Student: The target is a DUF2508 family protein from Eubacteriales.

Target sequence: MHLPLEGIAGTVSKIYHQILNVPYPQTEDEKLISSIKAAHSDWQRAEAMFHEVIDPDLIDYTIYDVLARKAKYTYLLKLAKSKGLDLDHKETASHG

Starting minibinder: SPLKGMKLSDETVDSALQAFDDASDAPREALKMKSPKDAMALLREAKKTIQSVIAILEAVDLEEYKDLLEAQQPQEKAVNKLLKYFDKKDKAMN

Modelled complex:
Amino acid sequence: MHLPLEGIAGTVSKIYHQILNVPYPQTEDEKLISSIKAAHSDWQRAEAMFHEVIDPDLIDYTIYDVLARKAKYTYLLKLAKSKGLDLDHKETASHG
Amino acid sequence: SPLKGMKLSDETVDSALQAFDDASDAPREALKMKSPKDAMALLREAKKTIQSVIAILEAVDLEEYKDLLEAQQPQEKAVNKLLKYFDKKDKAMN
Repeated sequence: MHLPLEGIAGTVSKIYHQILNVPYPQTEDEKLISSIKAAHSDWQRAEAMFHEVIDPDLIDYTIYDVLARKAKYTYLLKLAKSKGLDLDHKETASHG
Repeated sequence: SPLKGMKLSDETVDSALQAFDDASDAPREALKMKSPKDAMALLREAKKTIQSVIAILEAVDLEEYKDLLEAQQPQEKAVNKLLKYFDKKDKAMN
């Protein structure tokens, strides 16, 4: 494990403190939240295709695609909850 | 099985999720292709990937991965249905 800190020099500490108040690059938690948003969007897109499909030979595919993307979204939400992530305002606006 | 009960590393879970994403994109890519044979080849590779993930998760057999496994199974079914669609198109072209 390593911090991005350059050590304990006084001047570096002051600049680093100001930099730390700026949003830090993606963490594992932020990556998971981003994946949840992407999975939700993928589920919405799969549902749109199911509603638009005309070719009867494609209907079964679209049904299973919706189920798969919903299941991935649900899994990622459960994973985030098991890790104790705060999902109130970071995860989705479409919670509904 | 030597995998039974083995907690997967975060890296392995991330790899399984990446495999899901890659295999999820294959149907959308296949539907854009002009050649049913090319579409089926892409889908067969996606199916191999999904089946490998399913086999690992089934062998590990831990409750904490059950939902991840349950996501992969409908995806395999989606790929199988699309393979049948393209097989039908390929036969109609011949």

Tutor: Every structure and binding effect here is a computed prediction, not a measurement.

Student: The binder's Phe20, in helix 1, rests against target Ala68 and Lys72. How does F20K alter recognition?

Tutor: Predicted recognition worsens, and no reliable pose emerges. Lysine probably sacrifices nonpolar packing while bringing positive charge near target Lys72.

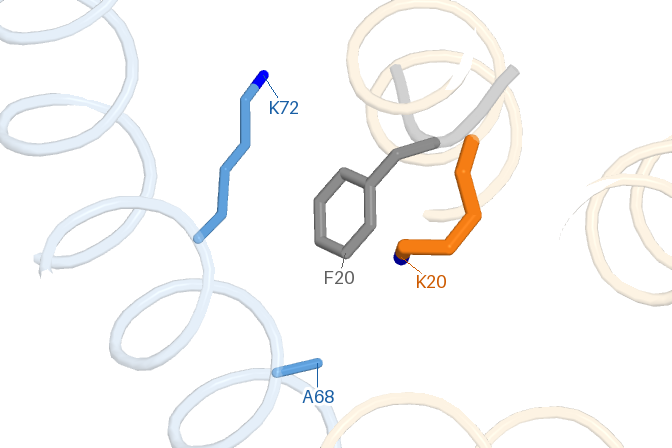
F20K beside target Ala68 and Lys72, with the old side chain gray, the new one orange and target residues blue. Each close-up shows one of several predicted models, with close polar atoms joined by dashes; the text counts only contacts that most of the models share.

Student: Binder Leu17 contacts target Tyr75 and Leu76, and Leu31 grazes Met49, Leu58 and Tyr61. Binder Arg28 pairs with target Asp42 near Arg45 and Arg69, and Lys88 with Asp57. Would L17I/R28K/L31R/K88F be an upgrade?

Tutor: No, a predicted downgrade. The pose moves, Arg31 meets target Met49, and Ile17 loses target Tyr75. Both salt bridges disappear, which may matter, but no mutation can be singled out.

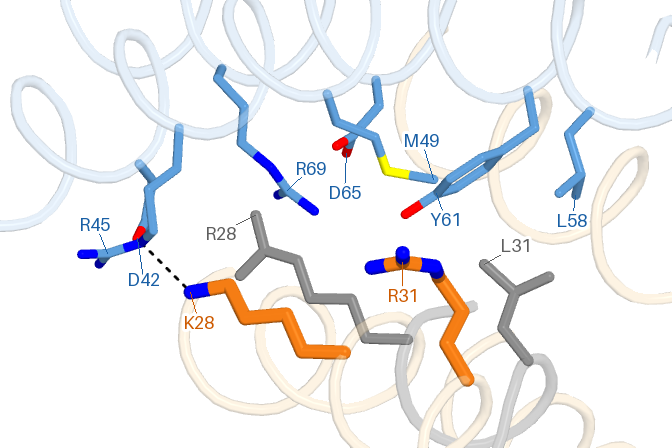
R28K and L31R with target Asp42, Arg45, Met49, Leu58, Tyr61 and Arg69.

Student: Binder Gln75, in helix 3, only brushes target Ala68. How does binding shift with Q75V?

Tutor: Downward, in the prediction. Valine reaches target Tyr64, but the binder repositions, losing Phe20's packing and Arg28's salt bridge. Those losses seem to outweigh the new contacts.

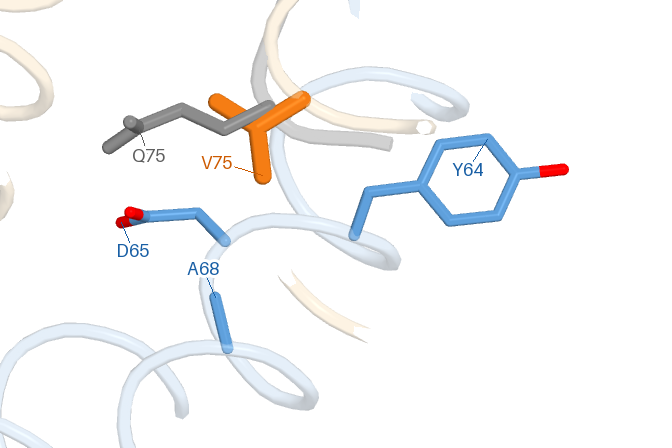
Q75V near target Tyr64 and Ala68, with the old binder laid onto the new pose.

Student: The binder's Ala71 touches the target's Ala71. Does A71F help or hurt?

Tutor: Neither, as modelled. The ring adds target Lys72 and Tyr75, but the pose changes and binder Phe20 loses its contacts, perhaps cancelling the gain.

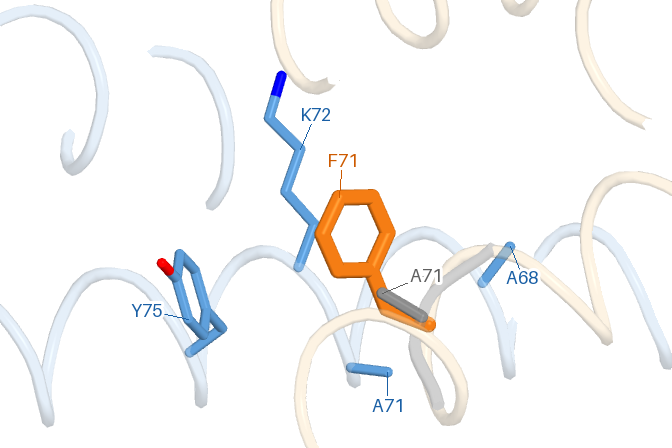
A71F with target Ala68, Ala71, Lys72 and Tyr75.

Student: Binder Ala78 sits against target Tyr61 and Tyr64. Any binding penalty from A78Y?

Tutor: Yes, a large predicted penalty, with no dependable pose. There is probably no room for another ring between those tyrosines.

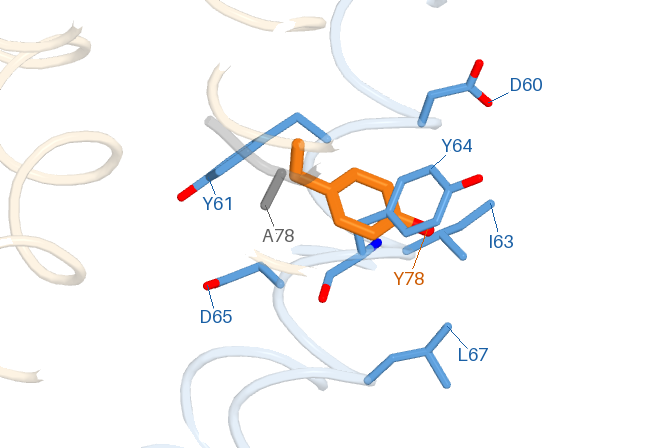
A78Y laid onto the earlier design's pose, near target Tyr61 and Tyr64.

Student: One turn along, binder Leu82 also touches target Tyr61. Does L82Y favour or disfavour binding?

Tutor: It is predicted to disfavour it strongly, leaving the placement uncertain. Tyrosine may be too long and polar for leucine's spot.

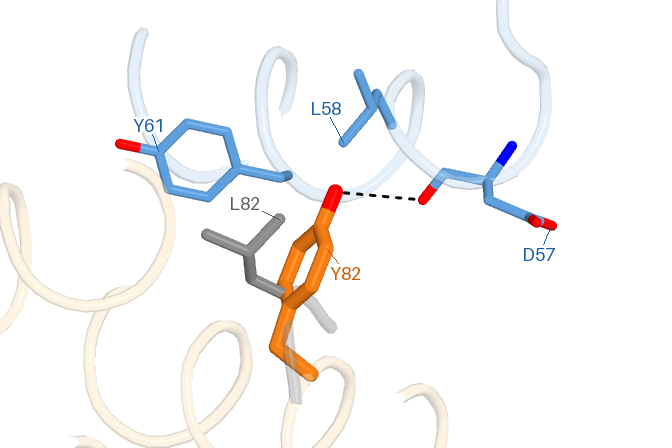
L82Y with target Asp57, Leu58 and Tyr61.

Student: Binder Arg28 bridges to target Asp42 while lying against Arg45 and near Arg69. What does R28E do to recognition?

Tutor: Predicted recognition improves, making this the incumbent. Glu28 forms salt bridges with both target arginines, so reversing the charge apparently turns repulsion into attraction, more than repaying the loss of Asp42.

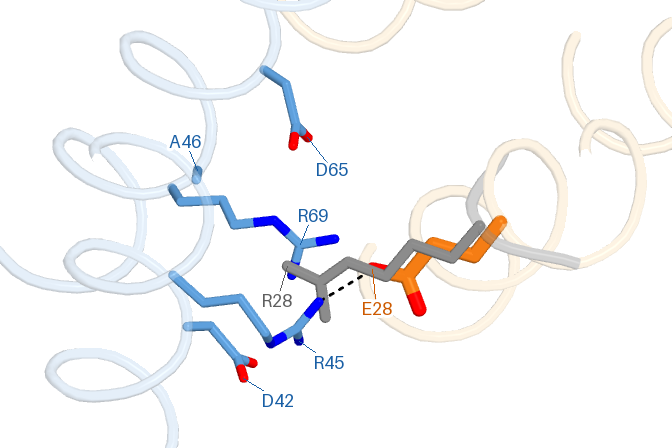
R28E among target Asp42, Arg45 and Arg69.

Student: Binder Leu68 contacts target Tyr75, and Ala78 contacts Tyr61 and Tyr64. Binder Lys81 touches those last two and pairs with target Asp60, while Lys88 pairs with Asp57. Is L68A/A78H/K81Y/K88E an upgrade?

Tutor: No, a steep predicted downgrade, without a trustworthy pose. Crowding at binder position 78 and removing the lysines that face target aspartates are plausible causes, but cannot be separated.

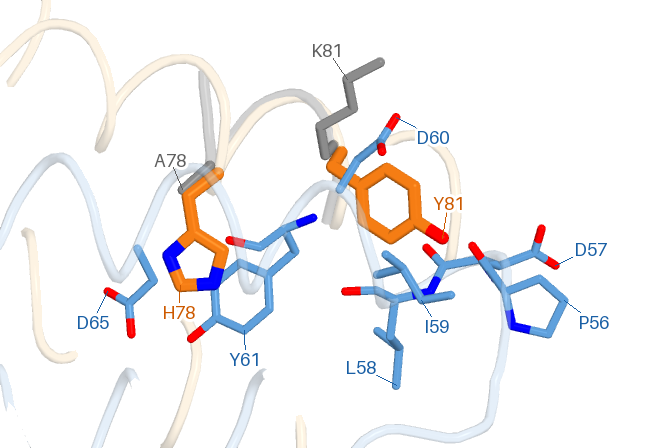
K81Y and A78H laid onto the earlier design's pose, near target Asp60 and Tyr61.

Student: In the incumbent, binder Ser24 just skims target Arg69. Which way does S24N shift binding?

Tutor: Sharply downward, by prediction. Asn24 lies against Arg69 and makes a backbone hydrogen bond with it, but the pose moves. Binder Glu28 loses its bridge to Arg69 and Leu17 loses target Leu76, possibly explaining the drop.

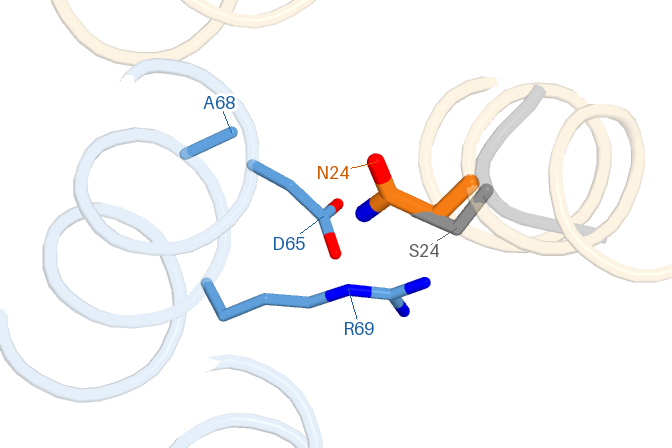
S24N with target Asp65, Ala68 and Arg69.

Student: Binder Pro27 leans on target Tyr61. Does P27S help or hurt?

Tutor: It is predicted to help greatly, and joins R28E in the incumbent. Serine touches the same tyrosine, so contacts don't explain the gain. Removing proline's backbone constraint might let helix 1 settle better.

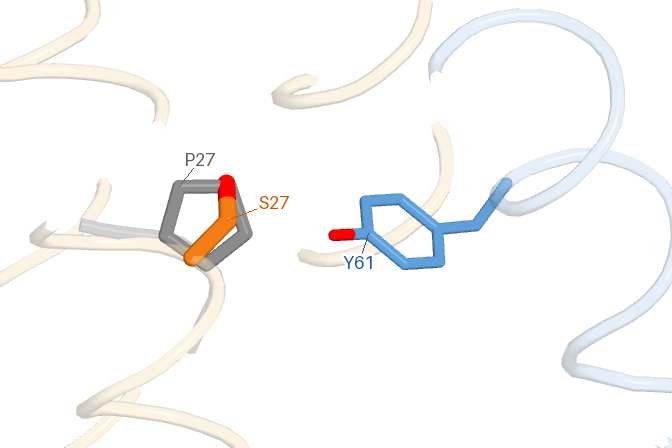
P27S beside target Tyr61.

Student: Binder Leu68 touches target Tyr75, Glu70 grazes Ala71, Lys77 meets Tyr64, and Tyr85 covers Asp57 and Leu58. Any penalty from L68D/E70D/K77A/Y85I?

Tutor: A heavy one is predicted, and no convincing pose remains. All four side chains shrink and one gains a charge, so helix 3 may lose packing collectively.

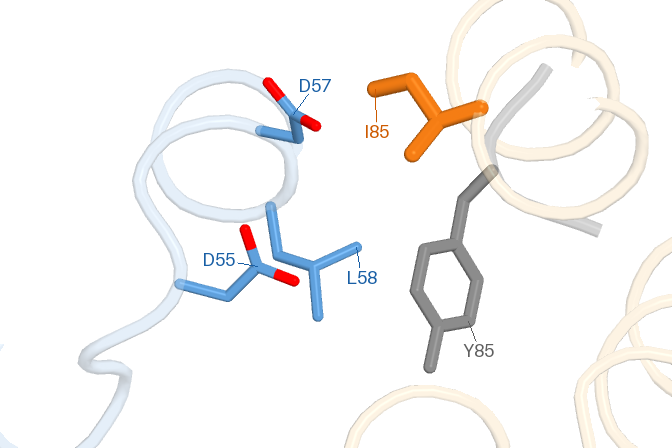
Y85I with target Asp55, Asp57 and Leu58.

Student: With Ser27 in place, binder Ser24 still only skims target Arg69. Does S24N favour or disfavour binding now?

Tutor: It strongly disfavours predicted binding again. Asn24 settles against Arg69 with no other contact lost, so the contacts leave this unexplained.

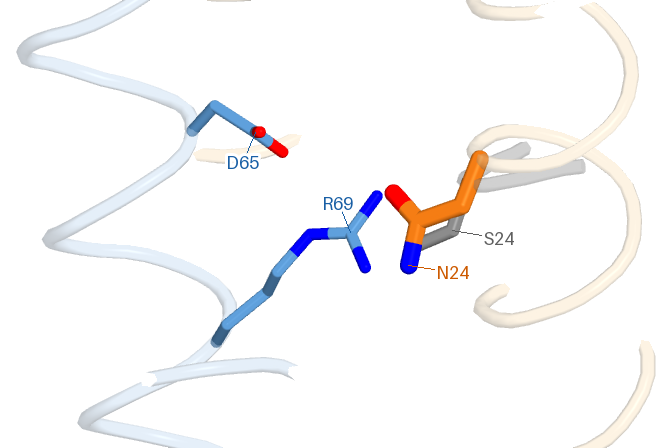
S24N near target Asp65 and Arg69.

Student: Binder Thr12 and Lys48 have no steady target contact, Ser24 grazes target Arg69, and Pro74 touches target Leu67 and Ala68. How does T12E/S24N/K48R/P74N alter recognition?

Tutor: Predicted recognition improves, and all four enter the incumbent. Asn24 rests on Arg69, Asn74 keeps proline's partners, and Glu12 and Arg48 still lack steady contacts. Binder Val13, Asp67 and Glu70 gain contacts with target Tyr75, Thr74 and Ala71, respectively. Losing another helical proline might help, but nothing isolates that. S24N's effect evidently depends on its company.

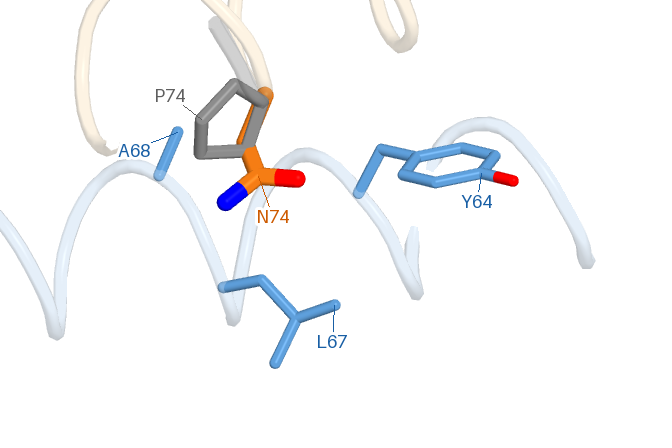
P74N with target Tyr64, Leu67 and Ala68.

Student: Binder Asp21 pairs with target Lys72, near Asp42. Binder Ala71 touches target Ala71 and Lys72, Ala78 touches Tyr61 and Tyr64, and Leu82 touches Tyr61. Would D21F/A71L/A78I/L82A be an upgrade?

Tutor: No, a major predicted downgrade, with no credible pose. Removing a salt bridge and reshaping the packing around target Tyr61 could both contribute.

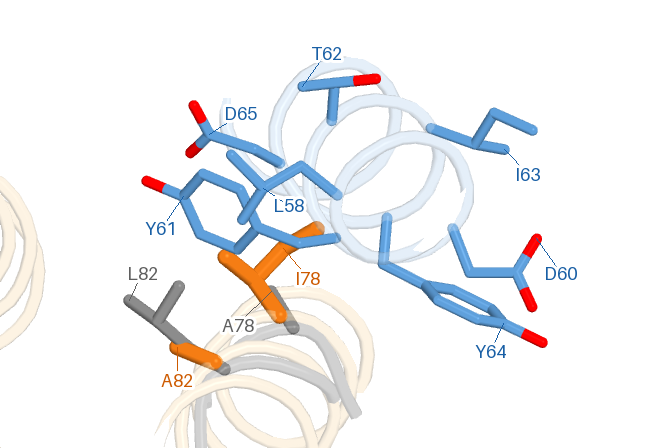
A78I and L82A laid onto the earlier design's pose, near target Tyr61 and Tyr64.

Student: Binder Leu31 now lies against target Leu58 and Tyr61. Does binding shift with L31M?

Tutor: Predicted binding hardly shifts, so the incumbent stays. Methionine keeps Tyr61 and exchanges Leu58 for target Met49, seemingly an even trade.

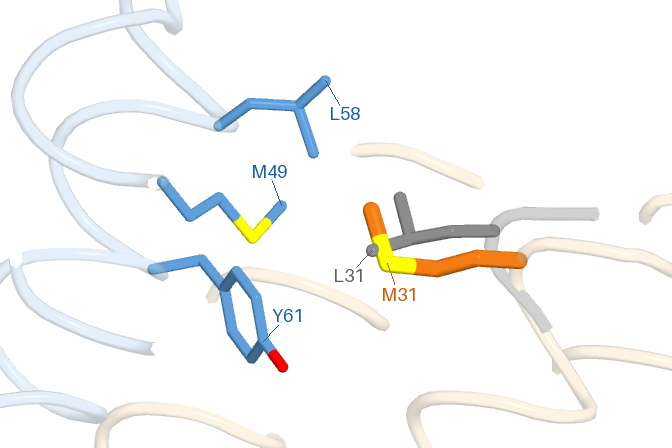
L31M with target Met49, Leu58 and Tyr61.

Student: And does L31I, at that same leucine, help or hurt?

Tutor: Neither, by prediction. Isoleucine keeps only target Tyr61, suggesting that various nonpolar side chains suffice here.

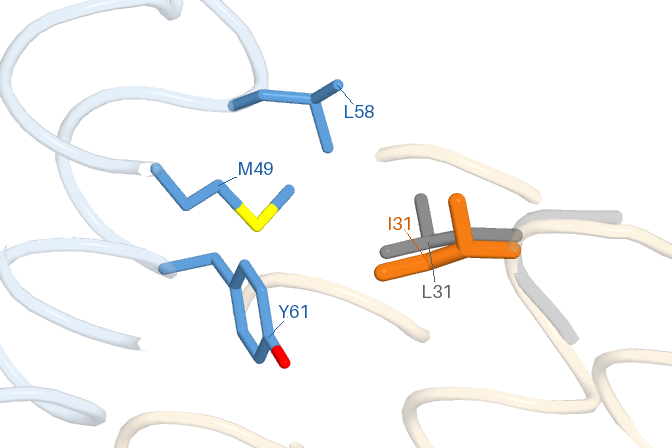
L31I with target Met49, Leu58 and Tyr61.

Student: Which design is best overall?

Tutor: The one carrying T12E/S24N/P27S/R28E/K48R/P74N, with a confidently modelled interface and far better predicted binding than the start.

Final sequence: SPLKGMKLSDEEVDSALQAFDDANDASEEALKMKSPKDAMALLREAKRTIQSVIAILEAVDLEEYKDLLEAQQNQEKAVNKLLKYFDKKDKAMN

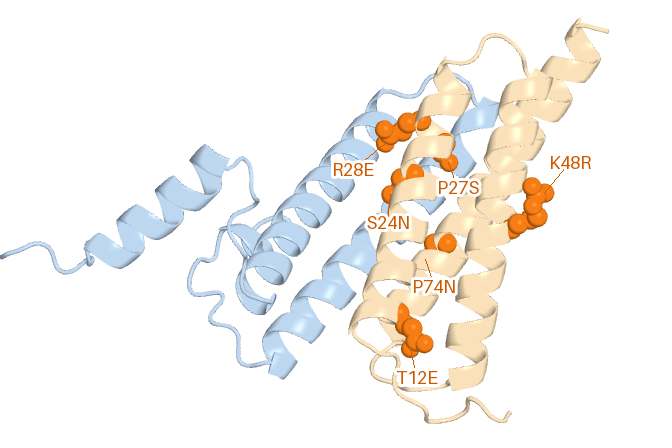
The final complex, with the target pale blue, the binder pale orange and side chains differing from the start as orange spheres.

Student: What does this target want from a binder?

Tutor: The predictions favour helices 1 and 3 lying across its helical face. In helix 1, they favour Phe20 against target Ala68 and Lys72, serine over proline at 27, and acidic Glu28 facing target Arg45 and Arg69. Binder position 31 accepts leucine, methionine or isoleucine. In helix 3, they favour small Ala78 and aliphatic Leu82 against target Tyr61.

The best design also keeps Leu17 and Leu68 on target Tyr75, Tyr85 on target Leu58, and salt bridges from Asp21, Asp67, Lys81 and Lys88 to target Lys72, Lys78, Asp60 and Asp57, respectively, though none was tested alone.

The predictions argue against lysine at binder position 20, positive charge at 28, valine at 75, tyrosine at 78 or 82, and S24N by itself. An extra contact seems worth little if it dislodges the existing ones.